User: What is the target, and where is the site?

Expert: It is an HTH arsR-type domain-containing protein from a Thermoprotei archaeon, possibly just one domain of it. The site is mostly helical, with both nonpolar and charged side chains.

User: The target sequence is MPEKILSVTEALRNPRRRLIVSYLIERLEVPFSKLARELNMSAGTLYNHLAILLRVGLINMYRKRGRVFVRINEELLINKRVNKCVSSV

The starting design, a 68-residue minibinder, is DEETLRRIIENGGSVMEVLREIMRMLRAGMSPEEVIAIVQRVAKEVGDEEIARKLNPDNLSYIFILFE

Here is the predicted structure of the unmutated complex.
């Protein structure tokens, strides 16, 4: 997909990714291992879905004390981020 | 429900708190159109222009997709 822009809508076509996002809205931040366990996904399956969500910006992933955490991106979720200022000023 | 939504907005609740209540209403079977009407009405009655501006149908499209 080097020249195709992945949209948030396309990322949410998959029901598993919708489940992930819904869970994160309720919890805000969750360790990766807990997310996989709670949603009954293998680590590989979860990581592939999270990579897509990360690429479109719906989540952030980061490390705290050696553990990987996943967090919802609240601003993008409601879709009034930011790049709307590209040419208006 | 609508009373819970009103209390959240009256107490200066965050957009995310309002969003979680919206999701509960959708999960309970309320239509997107009904939820929008309630959110907009309550935000206007309380006078919270930020909530009314941010939680419009276009901005909530991703949320509605979650419940397809």
């Amino acid at each position: 997909m080097p020249e195709k822009i992945l949209s948030v809508t396309e990322a949410l076509r998959n029901p598993r990714r919708r489940l992930i996002v819904s869970y994160l809205i309720e919890r805000l931040e969750v360790p990766f291992s807990k997310l996989a366990r709670e949603l009954n996904m293998s680590a590989g399956t979860l990581y592939n879905h999270l990579a897509i969500l990360l690429r479109v910006g719906l989540i952030n992933m980061y490390r705290k004390r050696g553990r990987v955490f996943v967090r919802i991106n609240e601003e993008l979720l409601i879709n009034k981020r930011v790049n709307k200022c590209v040419s208006s000023v | 429900d609508e009373e819970t939504l009103r209390r959240i907005i009256e107490n200066g609740g965050s957009v995310m708190e309002v969003l979680r209540e919206i999701m509960r209403m959708l999960r309970a079977g309320m239509s997107p159109e009904e939820v929008i009407a309630i959110v907009q009405r309550v935000a206007k009655e309380v006078g919270d222009e930020e909530i009314a501006r941010k939680l419009n149908p276009d901005n909530l499209s991703y949320i509605f997709i979650l419940f397809e």

How do they meet?

Expert: Binder helix 2 lies against target S22, I25, E26, E74, L77 and I78, and helix 5 against V8, T9, L12, R18, V21, L77 and I78. All structures and binding changes here are computed, not measured. Each trial substitutes binder residues in the reference, the best design so far.

User: The first trial is L19→K. Binder L19 packs against target L77. What happens?

Expert: Computed binding goes down sharply, and no reliable pose emerges. Burying a charge beside a nonpolar leucine is probably costly.

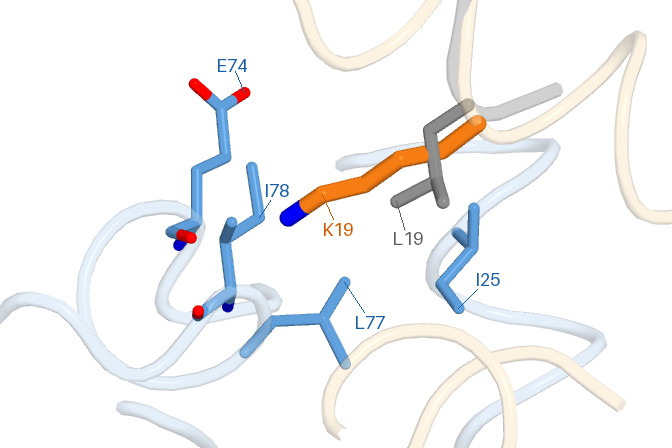
L19→K overlaid on the reference pose near target I25, L77 and I78, with the old side chain gray, the new one orange and target residues blue. Dashes in these pictures mark polar contacts in a single prediction; some don't hold up in repeat predictions, and the text doesn't count them.

User: What about V15→I + L19→F + R20→H? V15 touches target I78, L19 touches L77, and R20 contacts E26 and hydrogen-bonds to the I25 backbone.

Expert: Predicted binding is far weaker, with no dependable placement. Phenylalanine may crowd the interface, but the three effects cannot be separated.

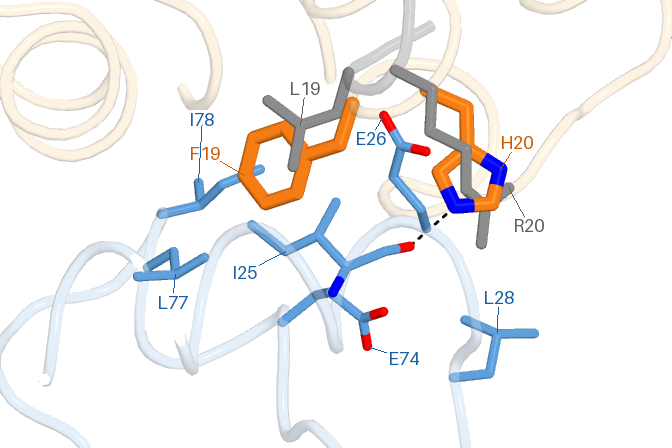
L19→F and R20→H near target I25, E26, L77 and I78.

User: And L19→E + D58→E + L66→F? L19 meets target L77, D58 grazes K80, and L66 rests on L12, R18 and V21.

Expert: This scores far below the reference, and its pose is uncertain. A buried charge at 19 or a bulky ring at 66 could be responsible.

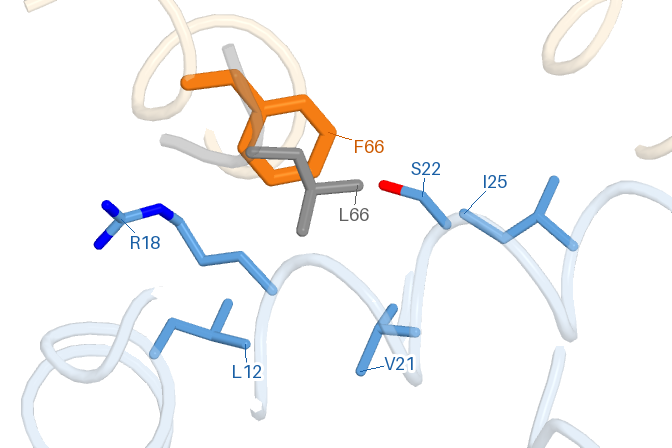
L66→F overlaid on the reference pose beside target L12, R18, V21 and S22.

User: How does L19→V fare at that contact with target L77?

Expert: Predicted binding is improved, making this the reference. V19 packs against target I78 instead, and binder I63 also gains I78. A smaller nonpolar side chain may let the helices settle closer.

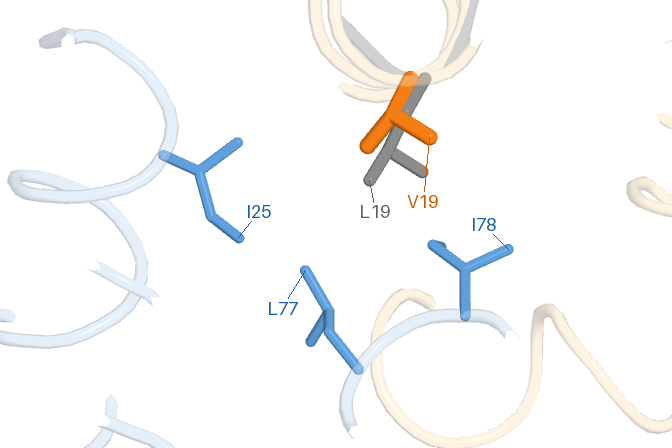
L19→V with target I25, L77 and I78.

User: Next is R20→A + M23→V + S31→T. R20 bonds to the target I25 backbone, M23 lies on S22 and I25, and S31 has no stable target contact.

Expert: Computed binding goes up, and all three are carried forward. A20 only brushes target I25 and E26, V23 packs against both, and T31 stays clear. Binder L66 gains target S22, while binder D58 loses a salt bridge to K80. Shorter side chains may fit better, though this trial isolates none.

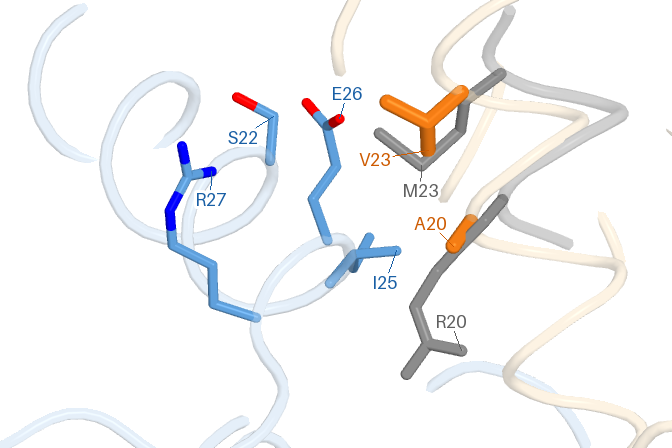
M23→V and R20→A with target S22, I25, E26 and R27.

User: What of V19→W + V23→W + D58→Y? V19 touches target I78, V23 touches I25 and E26, and D58's backbone hydrogen-bonds to K80.

Expert: It ranks far worse and yields no credible pose. Three large rings may be more than the interface can hold.

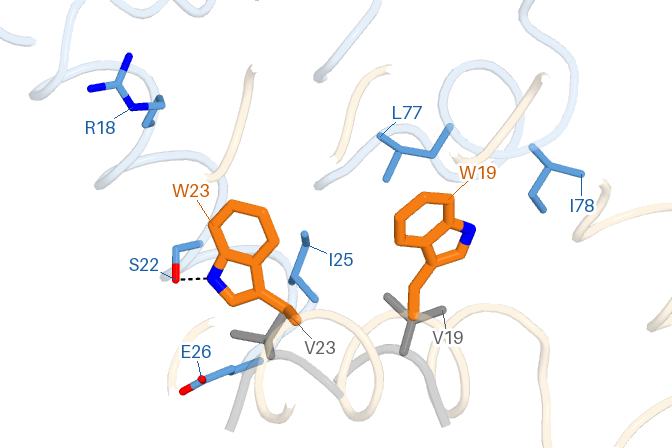
V23→W and V19→W near target I25, E26, L77 and I78.

User: Consider R27→D + Y62→F + F67→L. Binder R27 forms a salt bridge with target E26, Y62 contacts V8, L77 and K80, and F67 skims S22.

Expert: Predicted binding is greatly reduced, leaving the placement unresolved. Aspartate could repel target E26, and losing the tyrosine hydroxyl may also matter.

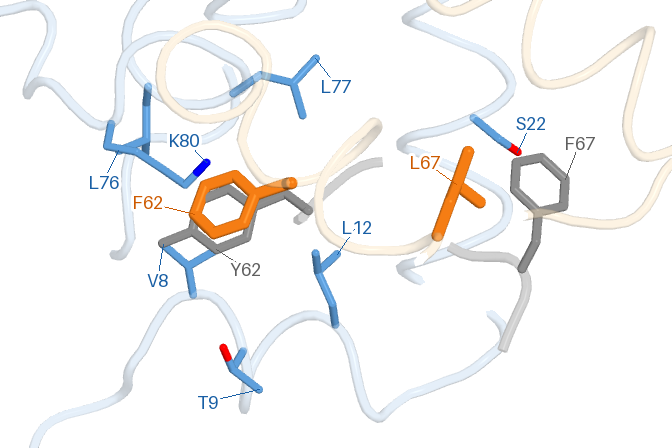
Y62→F and F67→L overlaid on the reference pose near target V8, S22, L77 and K80.

User: What does D58→E do alone, given D58's backbone bond to target K80?

Expert: Predicted binding is essentially unchanged, so the reference stays. E58 keeps the bond, which presumably depends little on side-chain length.

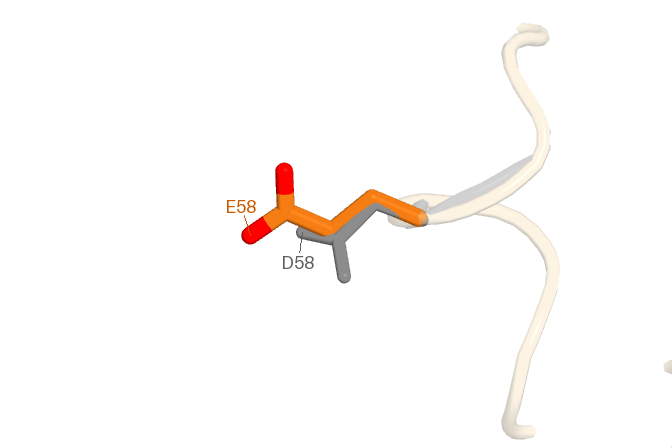
D58→E, with no target residue close enough to draw.

User: And D1→S + D58→E + I63→V? D1 has no lasting target contact, D58 bonds to K80, and I63 touches L77 and I78.

Expert: It scores above the reference and replaces it. S1 stays clear, E58 keeps its bond, and V63 contacts just L77. Since D58→E alone makes little difference, a better fit at 63 is plausible, but unproven.

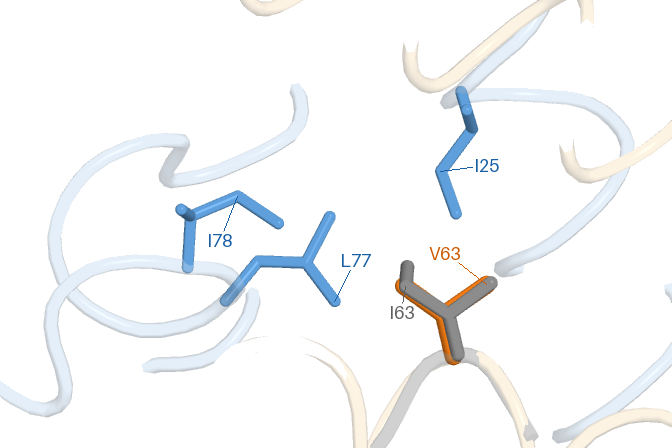
I63→V with target I25, L77 and I78.

User: How about V19→F + R27→G + N59→V? V19 and N59 touch target I78, N59's backbone bonds to K80, and R27 pairs with E26.

Expert: Computed binding goes down steeply, without a trustworthy pose. Glycine cannot form the salt bridge and may loosen the helix, while phenylalanine may again be too large.

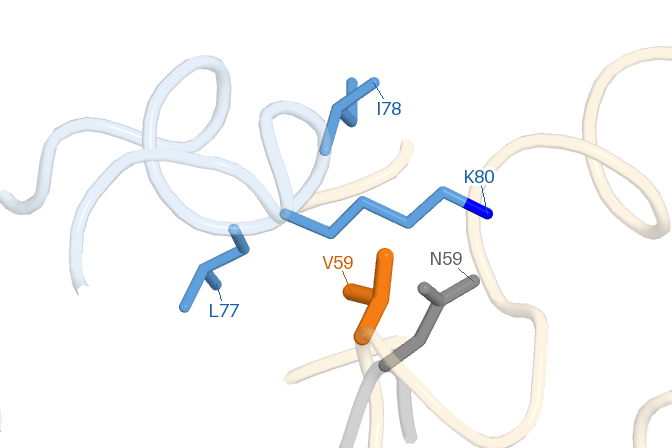
N59→V near target L77, I78 and K80.

User: I65 sits against target T9 and L12. What does I65→M do?

Expert: It ranks about level and is not kept. M65 retains both contacts, and binder R27 gains a hydrogen bond to target S22. Either nonpolar side chain seems adequate here.

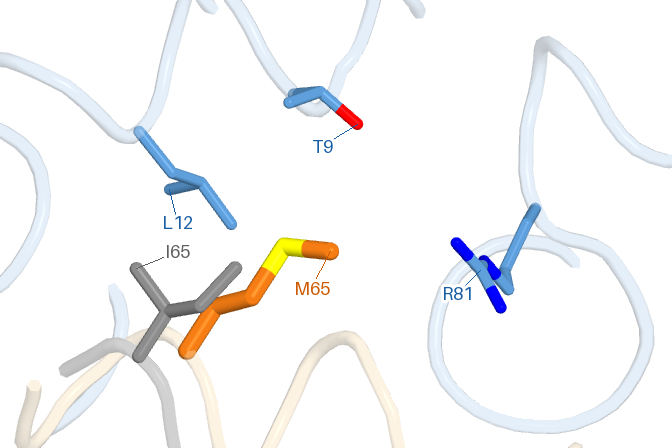
I65→M with target T9, L12 and R81.

User: What about V23→E + E58→Q + Y62→I? V23 meets target I25 and E26, E58 bonds to K80, and Y62 spans V8, L77 and K80.

Expert: Predicted binding is much weaker, and no convincing complex forms. Glutamate may repel target E26, and isoleucine lacks tyrosine's reach.

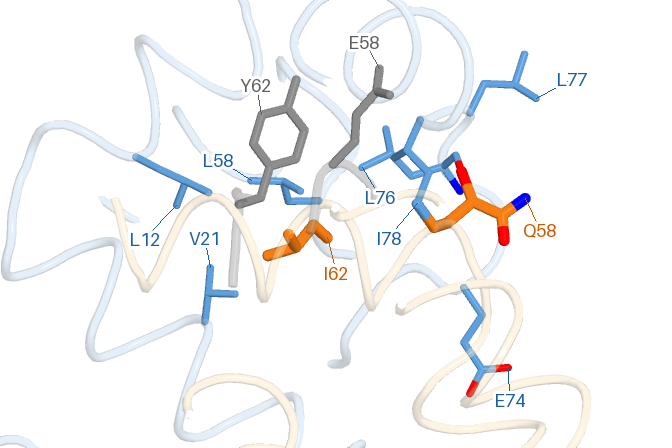
Y62→I and E58→Q near target L12, V21, L77 and I78.

User: And V23→M, where valine touches target I25 and E26?

Expert: Predicted binding is reduced. M23 keeps both and adds target S22, which binder L66 loses, while binder M16 gains I25 and L77. Methionine may displace L66, suggesting that valine contributed to the earlier gain.

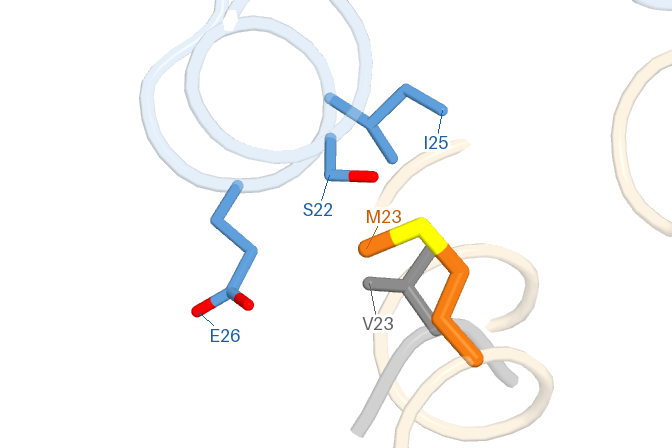
V23→M with target S22, I25 and E26.

User: Next is A20→S + Y62→V + I65→T. A20 grazes target I25 and E26, Y62 covers V8, L77 and K80, and I65 touches T9 and L12.

Expert: This scores far below the reference. S20 remains peripheral, V62 keeps only V8, and T65 only L12. Binder E58 and S61 lose their hydrogen bonds to target K80. Helix 2 gains contacts, but apparently not enough to offset helix 5's looser hold.

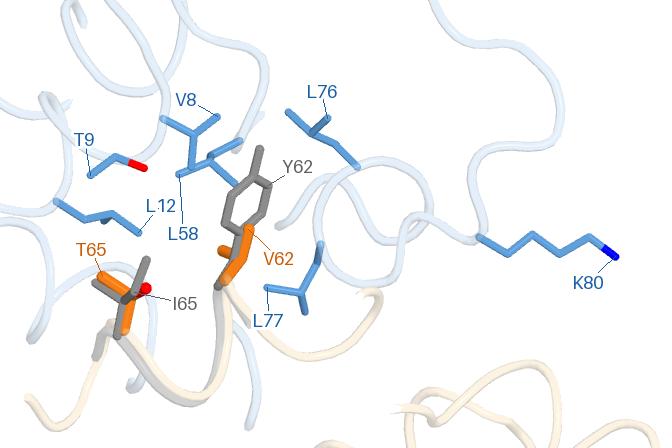
Y62→V and I65→T near target V8, T9, L12, L77 and K80.

User: How does V23→Y do against target I25 and E26, valine's partners?

Expert: It ranks worse. Y23 keeps both and reaches target S22, and binder M16 gains L77. As with methionine, binder L66 loses S22, so bulk at 23 probably competes for that space.

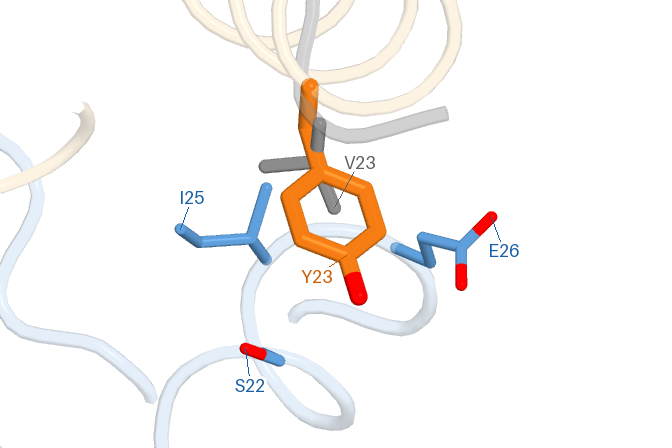
V23→Y with target S22, I25 and E26.

User: What of L60→Q + V63→I + L66→F? L60 brushes target I78 and K80, V63 touches L77, and L66 contacts L12, R18, V21 and S22.

Expert: Computed binding goes down a long way. Q60 packs against K80, I63 keeps L77, and F66 loses S22. New contacts form with target L77 and I78, but binder N59 loses I78, and E58 and S61 lose their K80 bonds. The larger side chains may shift helix 5.

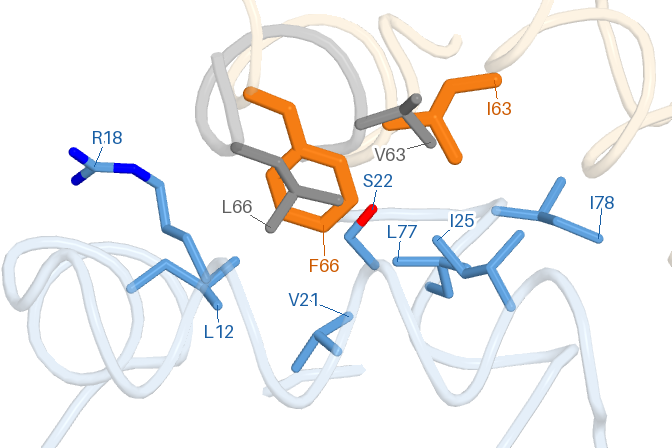
L66→F and V63→I near target L12, V21, S22 and L77.

User: And L55→F + E58→F + S61→V? L55 rests on target I78, while E58 and S61 hydrogen-bond to K80.

Expert: Predicted binding is far weaker. The new residues scarcely reach those partners, and binder V23 loses target E26, though M16 gains I25. Valine lacks serine's hydroxyl, and the rings may disturb the fit around target I78 and K80.

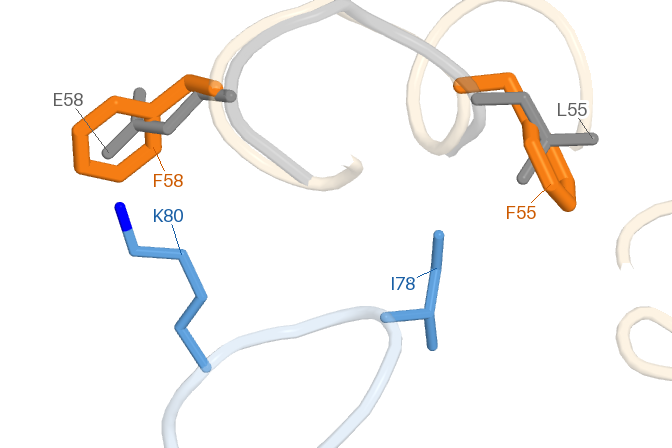
E58→F and L55→F near target I78 and K80.

User: What about E3→A + I22→V + E68→Q? Binder E3 and I22 make no consistent target contact, and E68 grazes target R18.

Expert: Predicted binding is about unchanged, so the reference stands. These positions stay at or beyond the interface's edge, which probably explains it, although binder S61 loses its bond to target K80.

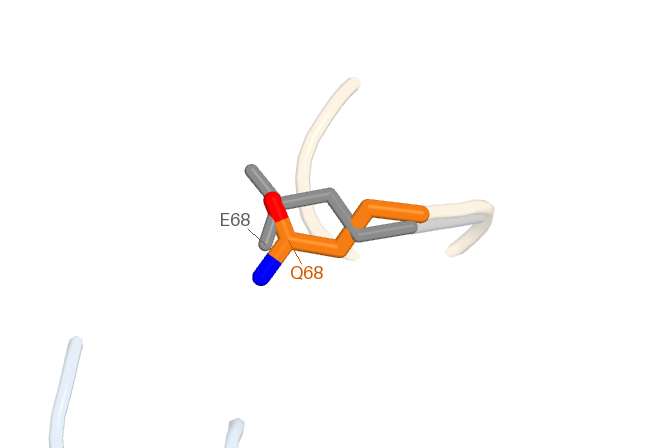
E68→Q, with no target residue close enough to draw.

User: Which design comes out best?

Expert: The one carrying D1→S + L19→V + R20→A + M23→V + S31→T + D58→E + I63→V. It ranks far better than the start, with a confidently predicted interface.

Its sequence is SEETLRRIIENGGSVMEVVAEIVRMLRAGMTPEEVIAIVQRVAKEVGDEEIARKLNPENLSYVFILFE

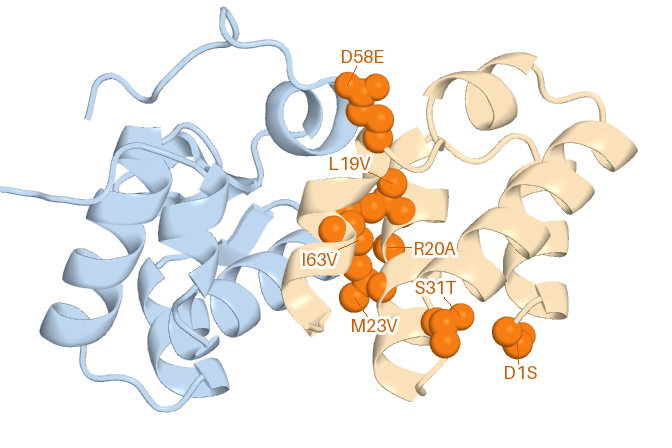
The whole final complex, with the target pale blue, the binder pale orange and side chains that differ from the start as orange spheres.

User: What does this target want from a binder?

Expert: The predictions favor compact nonpolar side chains at the center: binder V19 against target I78, V23 against I25 and E26, and, less certainly, V63 against L77. Binder Y62 spans target V8, L77 and K80, L66 covers L12, R18, V21 and S22, and isoleucine or methionine at 65 meets T9 and L12. Binder M16 adds packing against target L28 and E74, and L55 and N59 against I78.

Polar contacts complete the modelled interface. Binder R24 and R27 form salt bridges with target E26, while S61 and the backbones of E58 and N59 hydrogen-bond to K80.

The predictions most clearly disfavor lysine at binder position 19 and bulky side chains at 23. Aromatic rings at 19 or 66, acids at 19, 23 or 27, and replacing Y62 also look risky, though each appears only alongside other substitutions.